The target is a DUF6036 domain-containing protein from Nitrososphaerota. The site addressed here by a nanobody (VHH) is a mostly helical surface that mixes charged, polar and hydrophobic side chains.

Target sequence: MNSLVNEALQITKELGDVIFIGALATYMHTKNARDSRDIDFVVENSISDEELISKNYHKSTTGKQPWFTPRGFKIDIYTRGIPGVSFDKIIENSKKFAIKNKKEIRVLGLESLIIAKHKAARDQDIEDLKNIAMHRLNQIDWNVVQEITNDEFMTKQIKTDIKFLSK

Starting nanobody: QVQLQESGGGVVGPGGSLRLACAFSGRPVSEYSVAWFRQTPGEERDFVAAISKVFDSTSYGDFVEGRFTITRDNAKNTVNLQMNFLKPEDTADYYCAAQKISPDEPTKEYWGQGTQVTVSS

Co-folded model of the target and the binder:
Amino acid sequence: MNSLVNEALQITKELGDVIFIGALATYMHTKNARDSRDIDFVVENSISDEELISKNYHKSTTGKQPWFTPRGFKIDIYTRGIPGVSFDKIIENSKKFAIKNKKEIRVLGLESLIIAKHKAARDQDIEDLKNIAMHRLNQIDWNVVQEITNDEFMTKQIKTDIKFLSK
Amino acid sequence: QVQLQESGGGVVGPGGSLRLACAFSGRPVSEYSVAWFRQTPGEERDFVAAISKVFDSTSYGDFVEGRFTITRDNAKNTVNLQMNFLKPEDTADYYCAAQKISPDEPTKEYWGQGTQVTVSS
């Protein structure tokens, strides 16, 4: 995970104030994470292929493939929010983590992370939710979850599942 | 186009039992998180019980105090609410609701029409 954090610092330097999600965000909140080789993040405005190429980002020669950083990390870039969480809520709930020398990275907030993973519900999302439930249960602000979902039924279901996973 | 239909309501004496069923048609119950709510005229609805799609984890309103059990029956395409040790305070219209949580779609919410439970001596 240290190499992912170092790469996130480089991405921030190269591409600006992006918001990291997925396994990196889970690690930053819990200090415990599944192994991952991918770095995913959200941007407000799309980044052109020309800008990425000018920063030495690349994709394979076959076309429809993910971008890679100059150091070879696979990335996925989201440009208008993520399923379950609007971009305005992503910004409002996001959290900055200090790394060193006044450098910081910005990640998806804990509540937004839970909502997005609960909605996606893939095996890796379930693993991340369990990690959050076991290590950060008491730090989840359920009023913030309700504000983001704007859905009392969904908020109750997420809360029920998180409490189940914490045991 | 899923449809929900409650059944099993009725009149029972204090301490009695009832079993409510929420029957799904059009789609498998396994695709949904399901909850029971209750409401008396002039009051806000109360959360009774929920069973999640993701883990089949369950939760209950505080007033349930271990008296009710929610279960999912995929073979019968139902969600059931076993209600034991019923009290006059449990008198209400009981509604089931379902949510389909999907990665790529807005969450949709579906409700049944309700079934009346009356607990009286």

Every structure and binding outcome below is computed, and none has been measured. Numbering runs sequentially along each chain and follows no antibody scheme. Mutations are always in the nanobody, and each mutant is made from and compared with the working design, the best one so far.

Q: CDR3 residues Ser102 and Glu105 both make backbone hydrogen bonds to target Lys119. Would dropping the mutant with p.Ser102Tyr and p.Glu105Asp mean missing a better binder?

A: No, drop it; predicted binding declines sharply. The mutant cannot be placed reliably on the target, and neither mutation can be blamed alone.

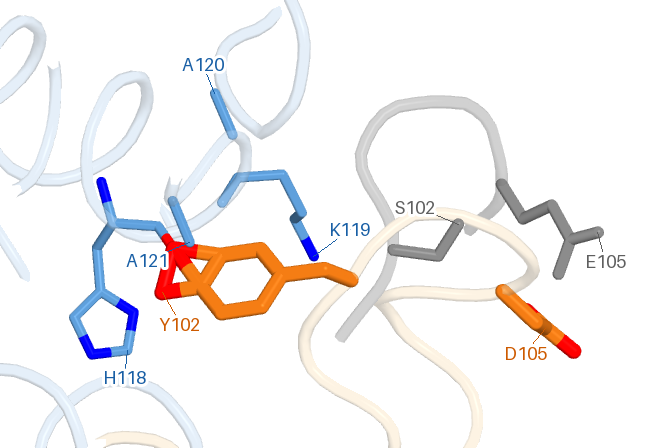
Mutations p.Ser102Tyr and p.Glu105Asp near target Lys119 and Ala120, with old side chains gray, new ones orange and target residues blue. Throughout, dashed lines are the polar contacts of just the one model drawn; the text counts only contacts that most of the models share.

Q: Consider p.Ser57Arg in CDR2, where serine hydrogen-bonds to target Asp161 and rests against Phe164. Does it raise, lower or preserve binding?

A: It greatly lowers predicted binding, leaving no dependable pose. Arginine could in principle pair with aspartate, but is probably too long for this space.

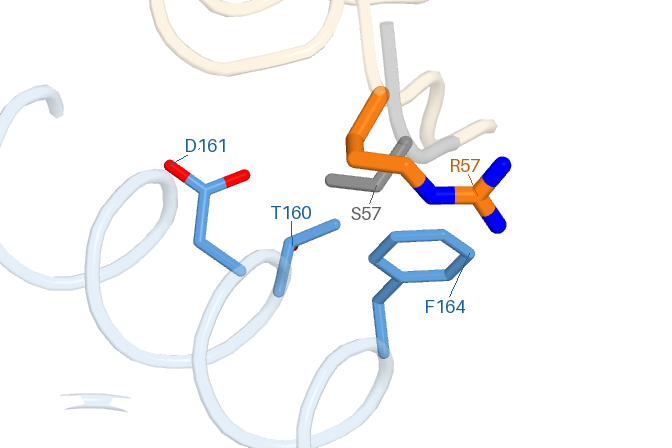
Mutation p.Ser57Arg with target Thr160, Asp161 and Phe164.

Q: Ser33 in CDR1 touches target Gln157, and Ser59 in CDR2 hydrogen-bonds to target Thr160. Will the mutant with p.Ser33Glu and p.Ser59Tyr bind worse?

A: Yes, far worse in the prediction, with no convincing binding geometry. Either larger side chain might crowd the target helix.

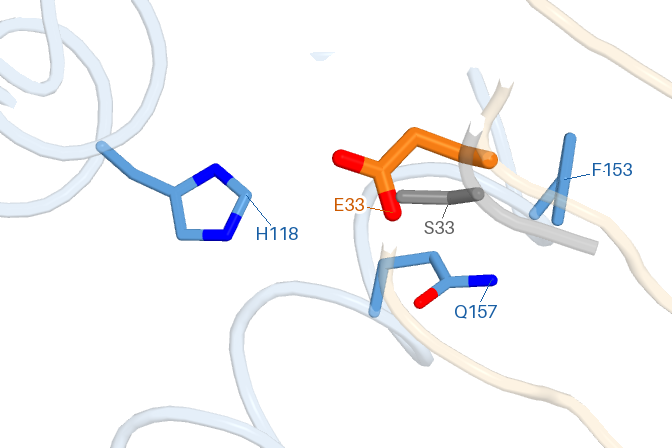
Mutation p.Ser33Glu with target His118, Phe153 and Gln157.

Q: Thr58 in CDR2 only grazes target Thr160. Would leaving out p.Thr58His mean missing a better binder?

A: No; computed binding declines and the pose becomes uncertain. Threonine's faint contact does not explain the loss.

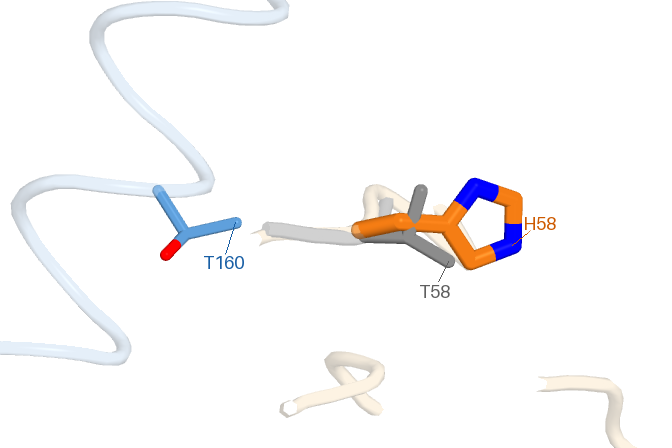
Mutation p.Thr58His beside target Thr160.

Q: Consider p.Phe55Leu with p.Ser59Met. In CDR2, Phe55 nestles against target Ile126, Asp161, Phe164 and Leu165, while Ser59 bonds to target Thr160. Does binding rise, fall or hold?

A: It is predicted to fall, and no trustworthy complex emerges. Leucine offers less surface than the ring and methionine lacks a hydroxyl, so either could contribute.

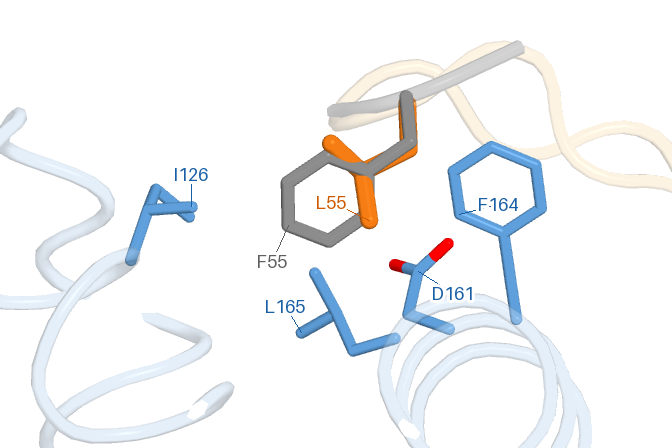
Mutation p.Phe55Leu with target Ile126, Asp161, Phe164 and Leu165.

Q: Ser59 both touches and hydrogen-bonds to target Thr160. Is the p.Ser59Asn mutant going to bind worse?

A: Yes, modelled binding is worse. Asparagine keeps both interactions, so the contacts leave this result unexplained.

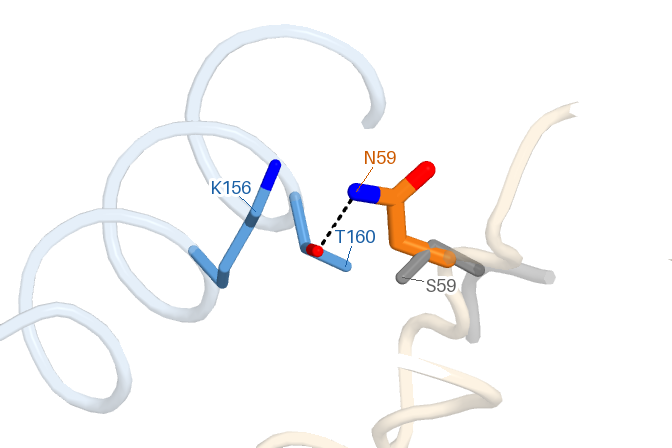
Mutation p.Ser59Asn near target Lys156 and Thr160.

Q: Phe55 covers the hydrophobic patch of target Ile126, Phe164 and Leu165, beside Asp161. Would skipping p.Phe55Arg mean missing a better binder?

A: No; predicted binding falls steeply, with no reliable pose. Putting a charge on this patch probably costs more than the nearby aspartate could repay.

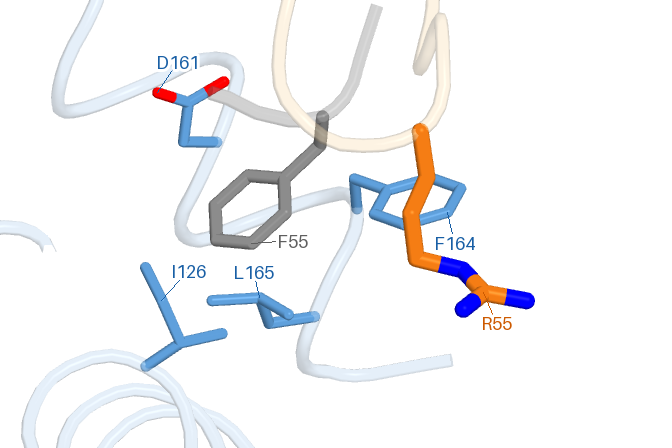
Mutation p.Phe55Arg among target Ile126, Asp161, Phe164 and Leu165.

Q: Consider p.Glu109Thr in CDR3, where glutamate touches target Phe153 and lies near Asp151. Does it raise, lower or preserve binding?

A: It raises predicted binding and joins the working design. Threonine only brushes those two residues, while nanobody Ser33 gains contact with target Phe153. Relief of repulsion between two negative charges is the likely reason.

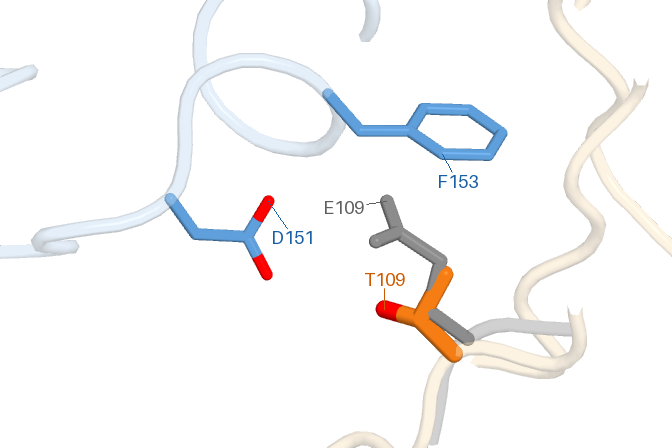
Mutation p.Glu109Thr beside target Asp151 and Phe153.

Q: Ser33 now touches target Phe153 and Gln157, hydrogen-bonding to the latter. Will the p.Ser33Ile mutant bind worse?

A: Yes, it is expected to bind far worse, and its placement is unresolved. Together with the earlier glutamate mutant, this suggests a need for a small polar residue.

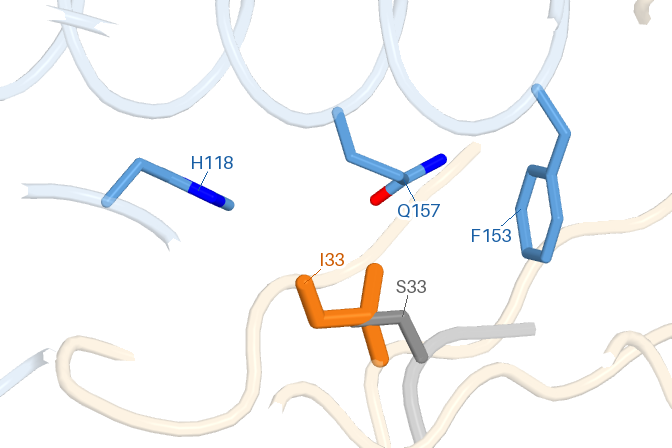
Mutation p.Ser33Ile with target His118, Phe153 and Gln157.

Q: Ala97 in CDR3 sits against target Phe153. Would dropping p.Ala97Arg mean missing a better binder?

A: No; computed binding declines sharply, without a credible pose. A long, charged side chain probably cannot fit where a methyl group meets the ring.

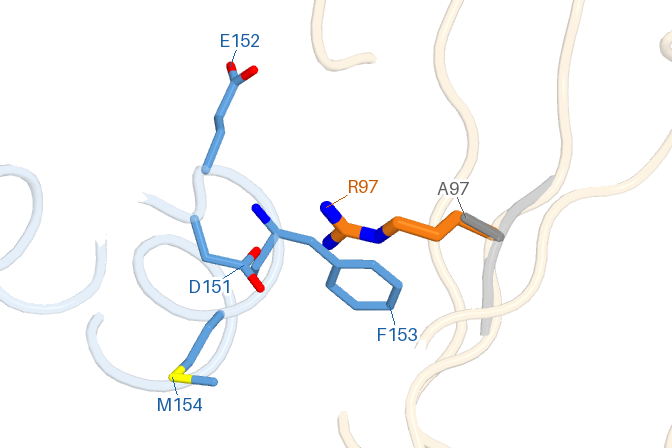
Mutation p.Ala97Arg laid onto the working design's pose, with target Asp151, Glu152, Phe153 and Met154.

Q: Consider p.Val34Ala with p.Gln99Ile. Val34 in CDR1 skims target Phe153 and Gln157, while Gln99 in CDR3 hydrogen-bonds to target Asp151 and touches Phe153. Does binding rise, fall or hold?

A: It falls in the prediction. Ala34 stays marginal, and Ile99 touches target Phe153 and Met154 but makes no hydrogen bond. Nanobody Ser33 also loses its contact with target Phe153. These losses plausibly matter, though the mutations' effects cannot be separated.

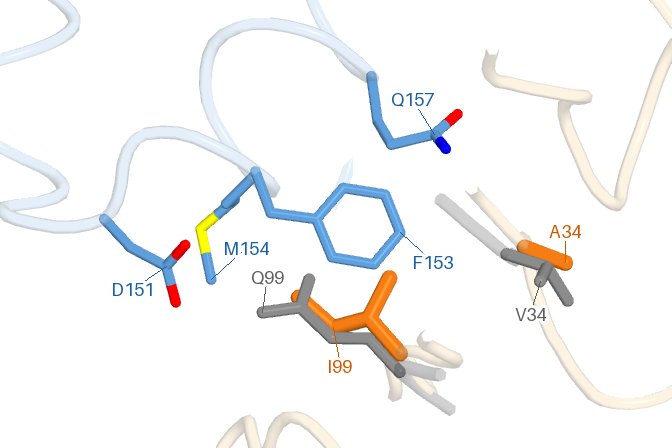
Mutations p.Val34Ala and p.Gln99Ile with target Asp151, Phe153, Met154 and Gln157.

Q: Thr107 in CDR3 hydrogen-bonds to target Lys119 and leans on Met154. Is the p.Thr107Pro mutant going to bind worse?

A: Yes, predicted binding is worse. Proline keeps the methionine contact but loses the hydrogen bond, a likely cause. It may also constrain the loop.

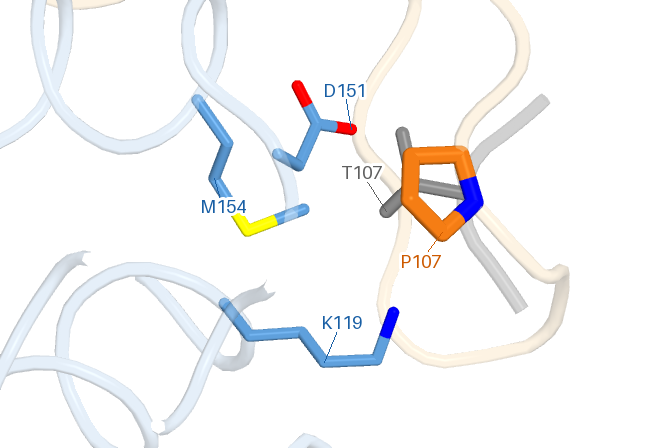
Mutation p.Thr107Pro near target Lys119, Asp151 and Met154.

Q: Val54 in CDR2 scarcely reaches target Asp161. Would leaving out p.Val54Leu mean missing a better binder?

A: Yes, keep it; it is predicted to bind better and enters the working design. Leucine meets target His118 and Ala121, and nanobody Ser57 gains contact with target Thr160. The extra length seems to cover surface that valine cannot.

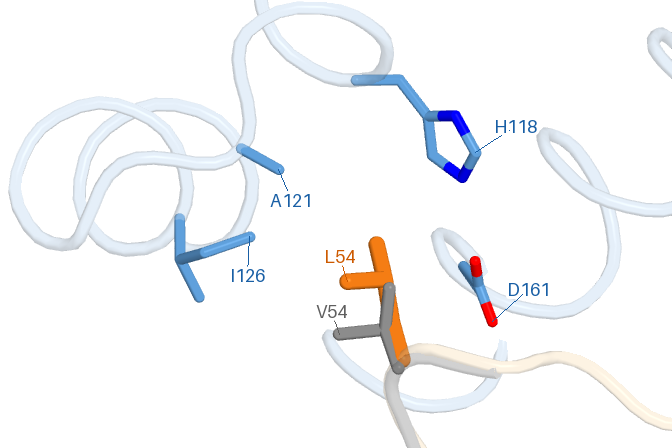
Mutation p.Val54Leu with target His118, Ala121, Ile126 and Asp161.

Q: Consider p.Phe55Ala, at the ring that contacts target Ile126, Asp161, Phe164 and Leu165. Does it raise, lower or preserve binding?

A: It lowers modelled binding. Alanine retains only target Phe164. Nanobody Leu54 picks up target Asp161, Phe164 and Leu165 but gives up His118 and Ala121, and nanobody Ser57 loses target Thr160. Leucine apparently compensates only partly for the missing ring.

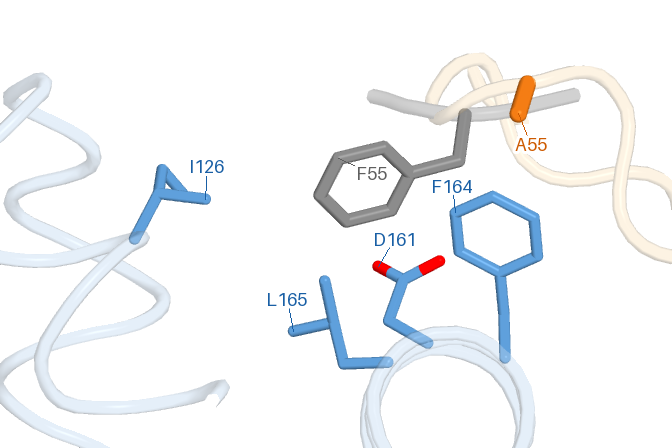
Mutation p.Phe55Ala beside target Ile126, Asp161, Phe164 and Leu165.

Q: Ser52 in CDR2 hydrogen-bonds to target Asp161, and Ser102 makes a backbone bond to target Lys119. Will the mutant with p.Ser52Thr and p.Ser102Asn bind worse?

A: No, better by prediction, and both mutations join the working design. Both bonds persist, Thr52 adds packing against target Gln157, Thr160 and Asp161, and nanobody Gln99 gains a hydrogen bond to target Gln157. Threonine's methyl may fill a gap, but neither mutation is tested alone.

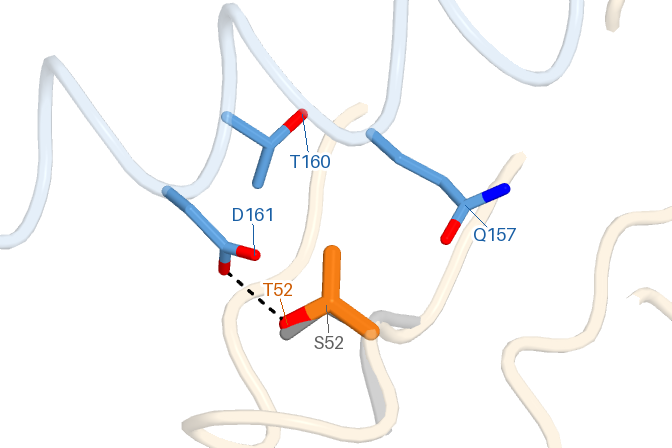
Mutation p.Ser52Thr with target Gln157, Thr160 and Asp161.

Q: Val34 makes only glancing contact with target Phe153. Would dropping p.Val34Ile mean missing a better binder?

A: No, predicted binding is about the same, so valine stays. Isoleucine makes equally little contact, which probably explains the tie.

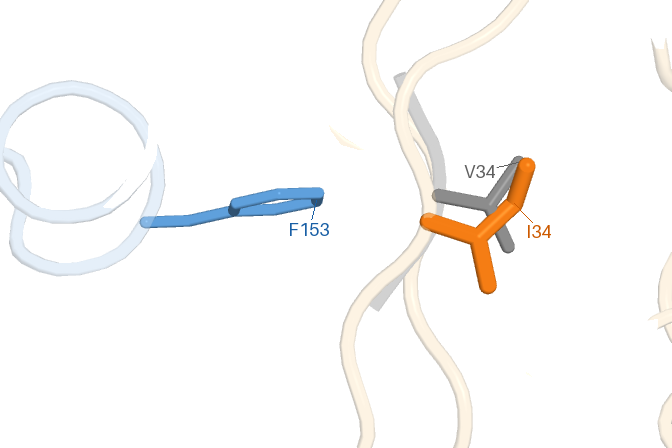
Mutation p.Val34Ile near target Phe153.

Q: Consider p.Phe55Tyr with p.Thr109Asn. Phe55 contacts target Ile126, Asp161, Phe164 and Leu165, while Thr109 brushes target Asp151 and Phe153. Does binding rise, fall or hold?

A: Computed binding falls, so neither is kept. Asn109 hydrogen-bonds to target Asp151, and nanobody Leu54 and Gln99 gain contacts with target Asp161 and Met154, respectively. However, Tyr55 loses target Ile126. Its hydroxyl may suit the hydrophobic patch poorly, though either mutation could be responsible.

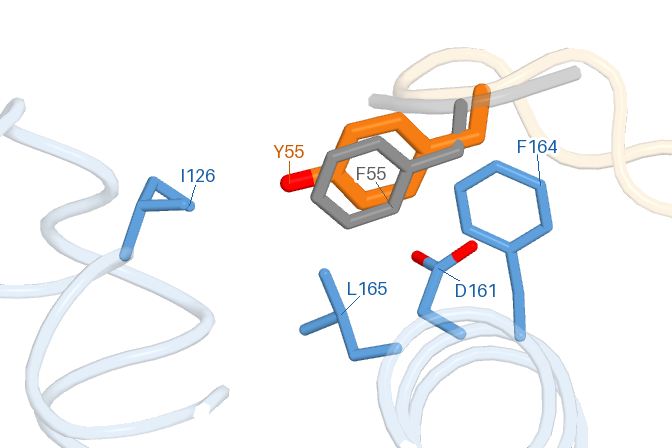
Mutation p.Phe55Tyr with target Ile126, Asp161, Phe164 and Leu165.

The best design overall carries p.Ser52Thr, p.Val54Leu, p.Ser102Asn and p.Glu109Thr. It is predicted to bind far better than the start, with a confidently modelled interface.

Final nanobody: QVQLQESGGGVVGPGGSLRLACAFSGRPVSEYSVAWFRQTPGEERDFVAAITKLFDSTSYGDFVEGRFTITRDNAKNTVNLQMNFLKPEDTADYYCAAQKINPDEPTKTYWGQGTQVTVSS

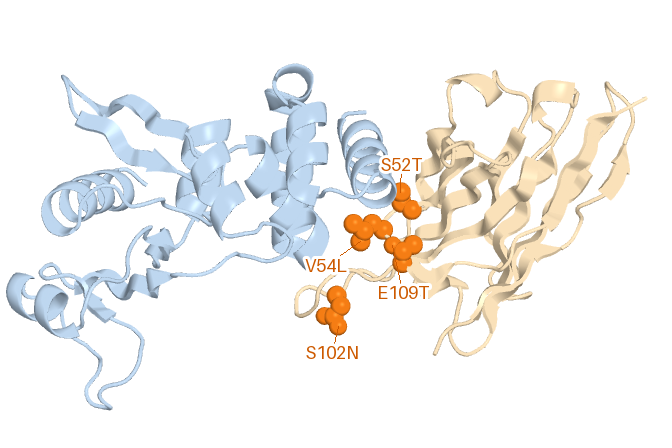
The final complex, with the target pale blue, the nanobody pale orange and side chains that differ from the start as orange spheres.

Against this target, the predictions favor a CDR2 that combines hydrophobic coverage with compact hydrogen-bonding groups. Phe55 covers target Ile126, Phe164 and Leu165, and Leu54 reaches target His118 and Ala121. Beside them, the small hydroxyl-bearing residues Thr52, Ser57 and Ser59 bond to target Asp161 or Thr160.

Around target Phe153, they favor small residues at nanobody positions 33 and 97, along with a glutamine at 99 that bonds to target Asp151 and Gln157. A neutral threonine suits position 109. Target Lys119 is held by nanobody Thr107 and by backbone bonds from positions 102 and 105.

The predictions argue against a negative charge near target Asp151, larger side chains at nanobody positions 33, 57, 59 and 97, histidine at 58, proline at 107, and replacing Phe55, above all with arginine.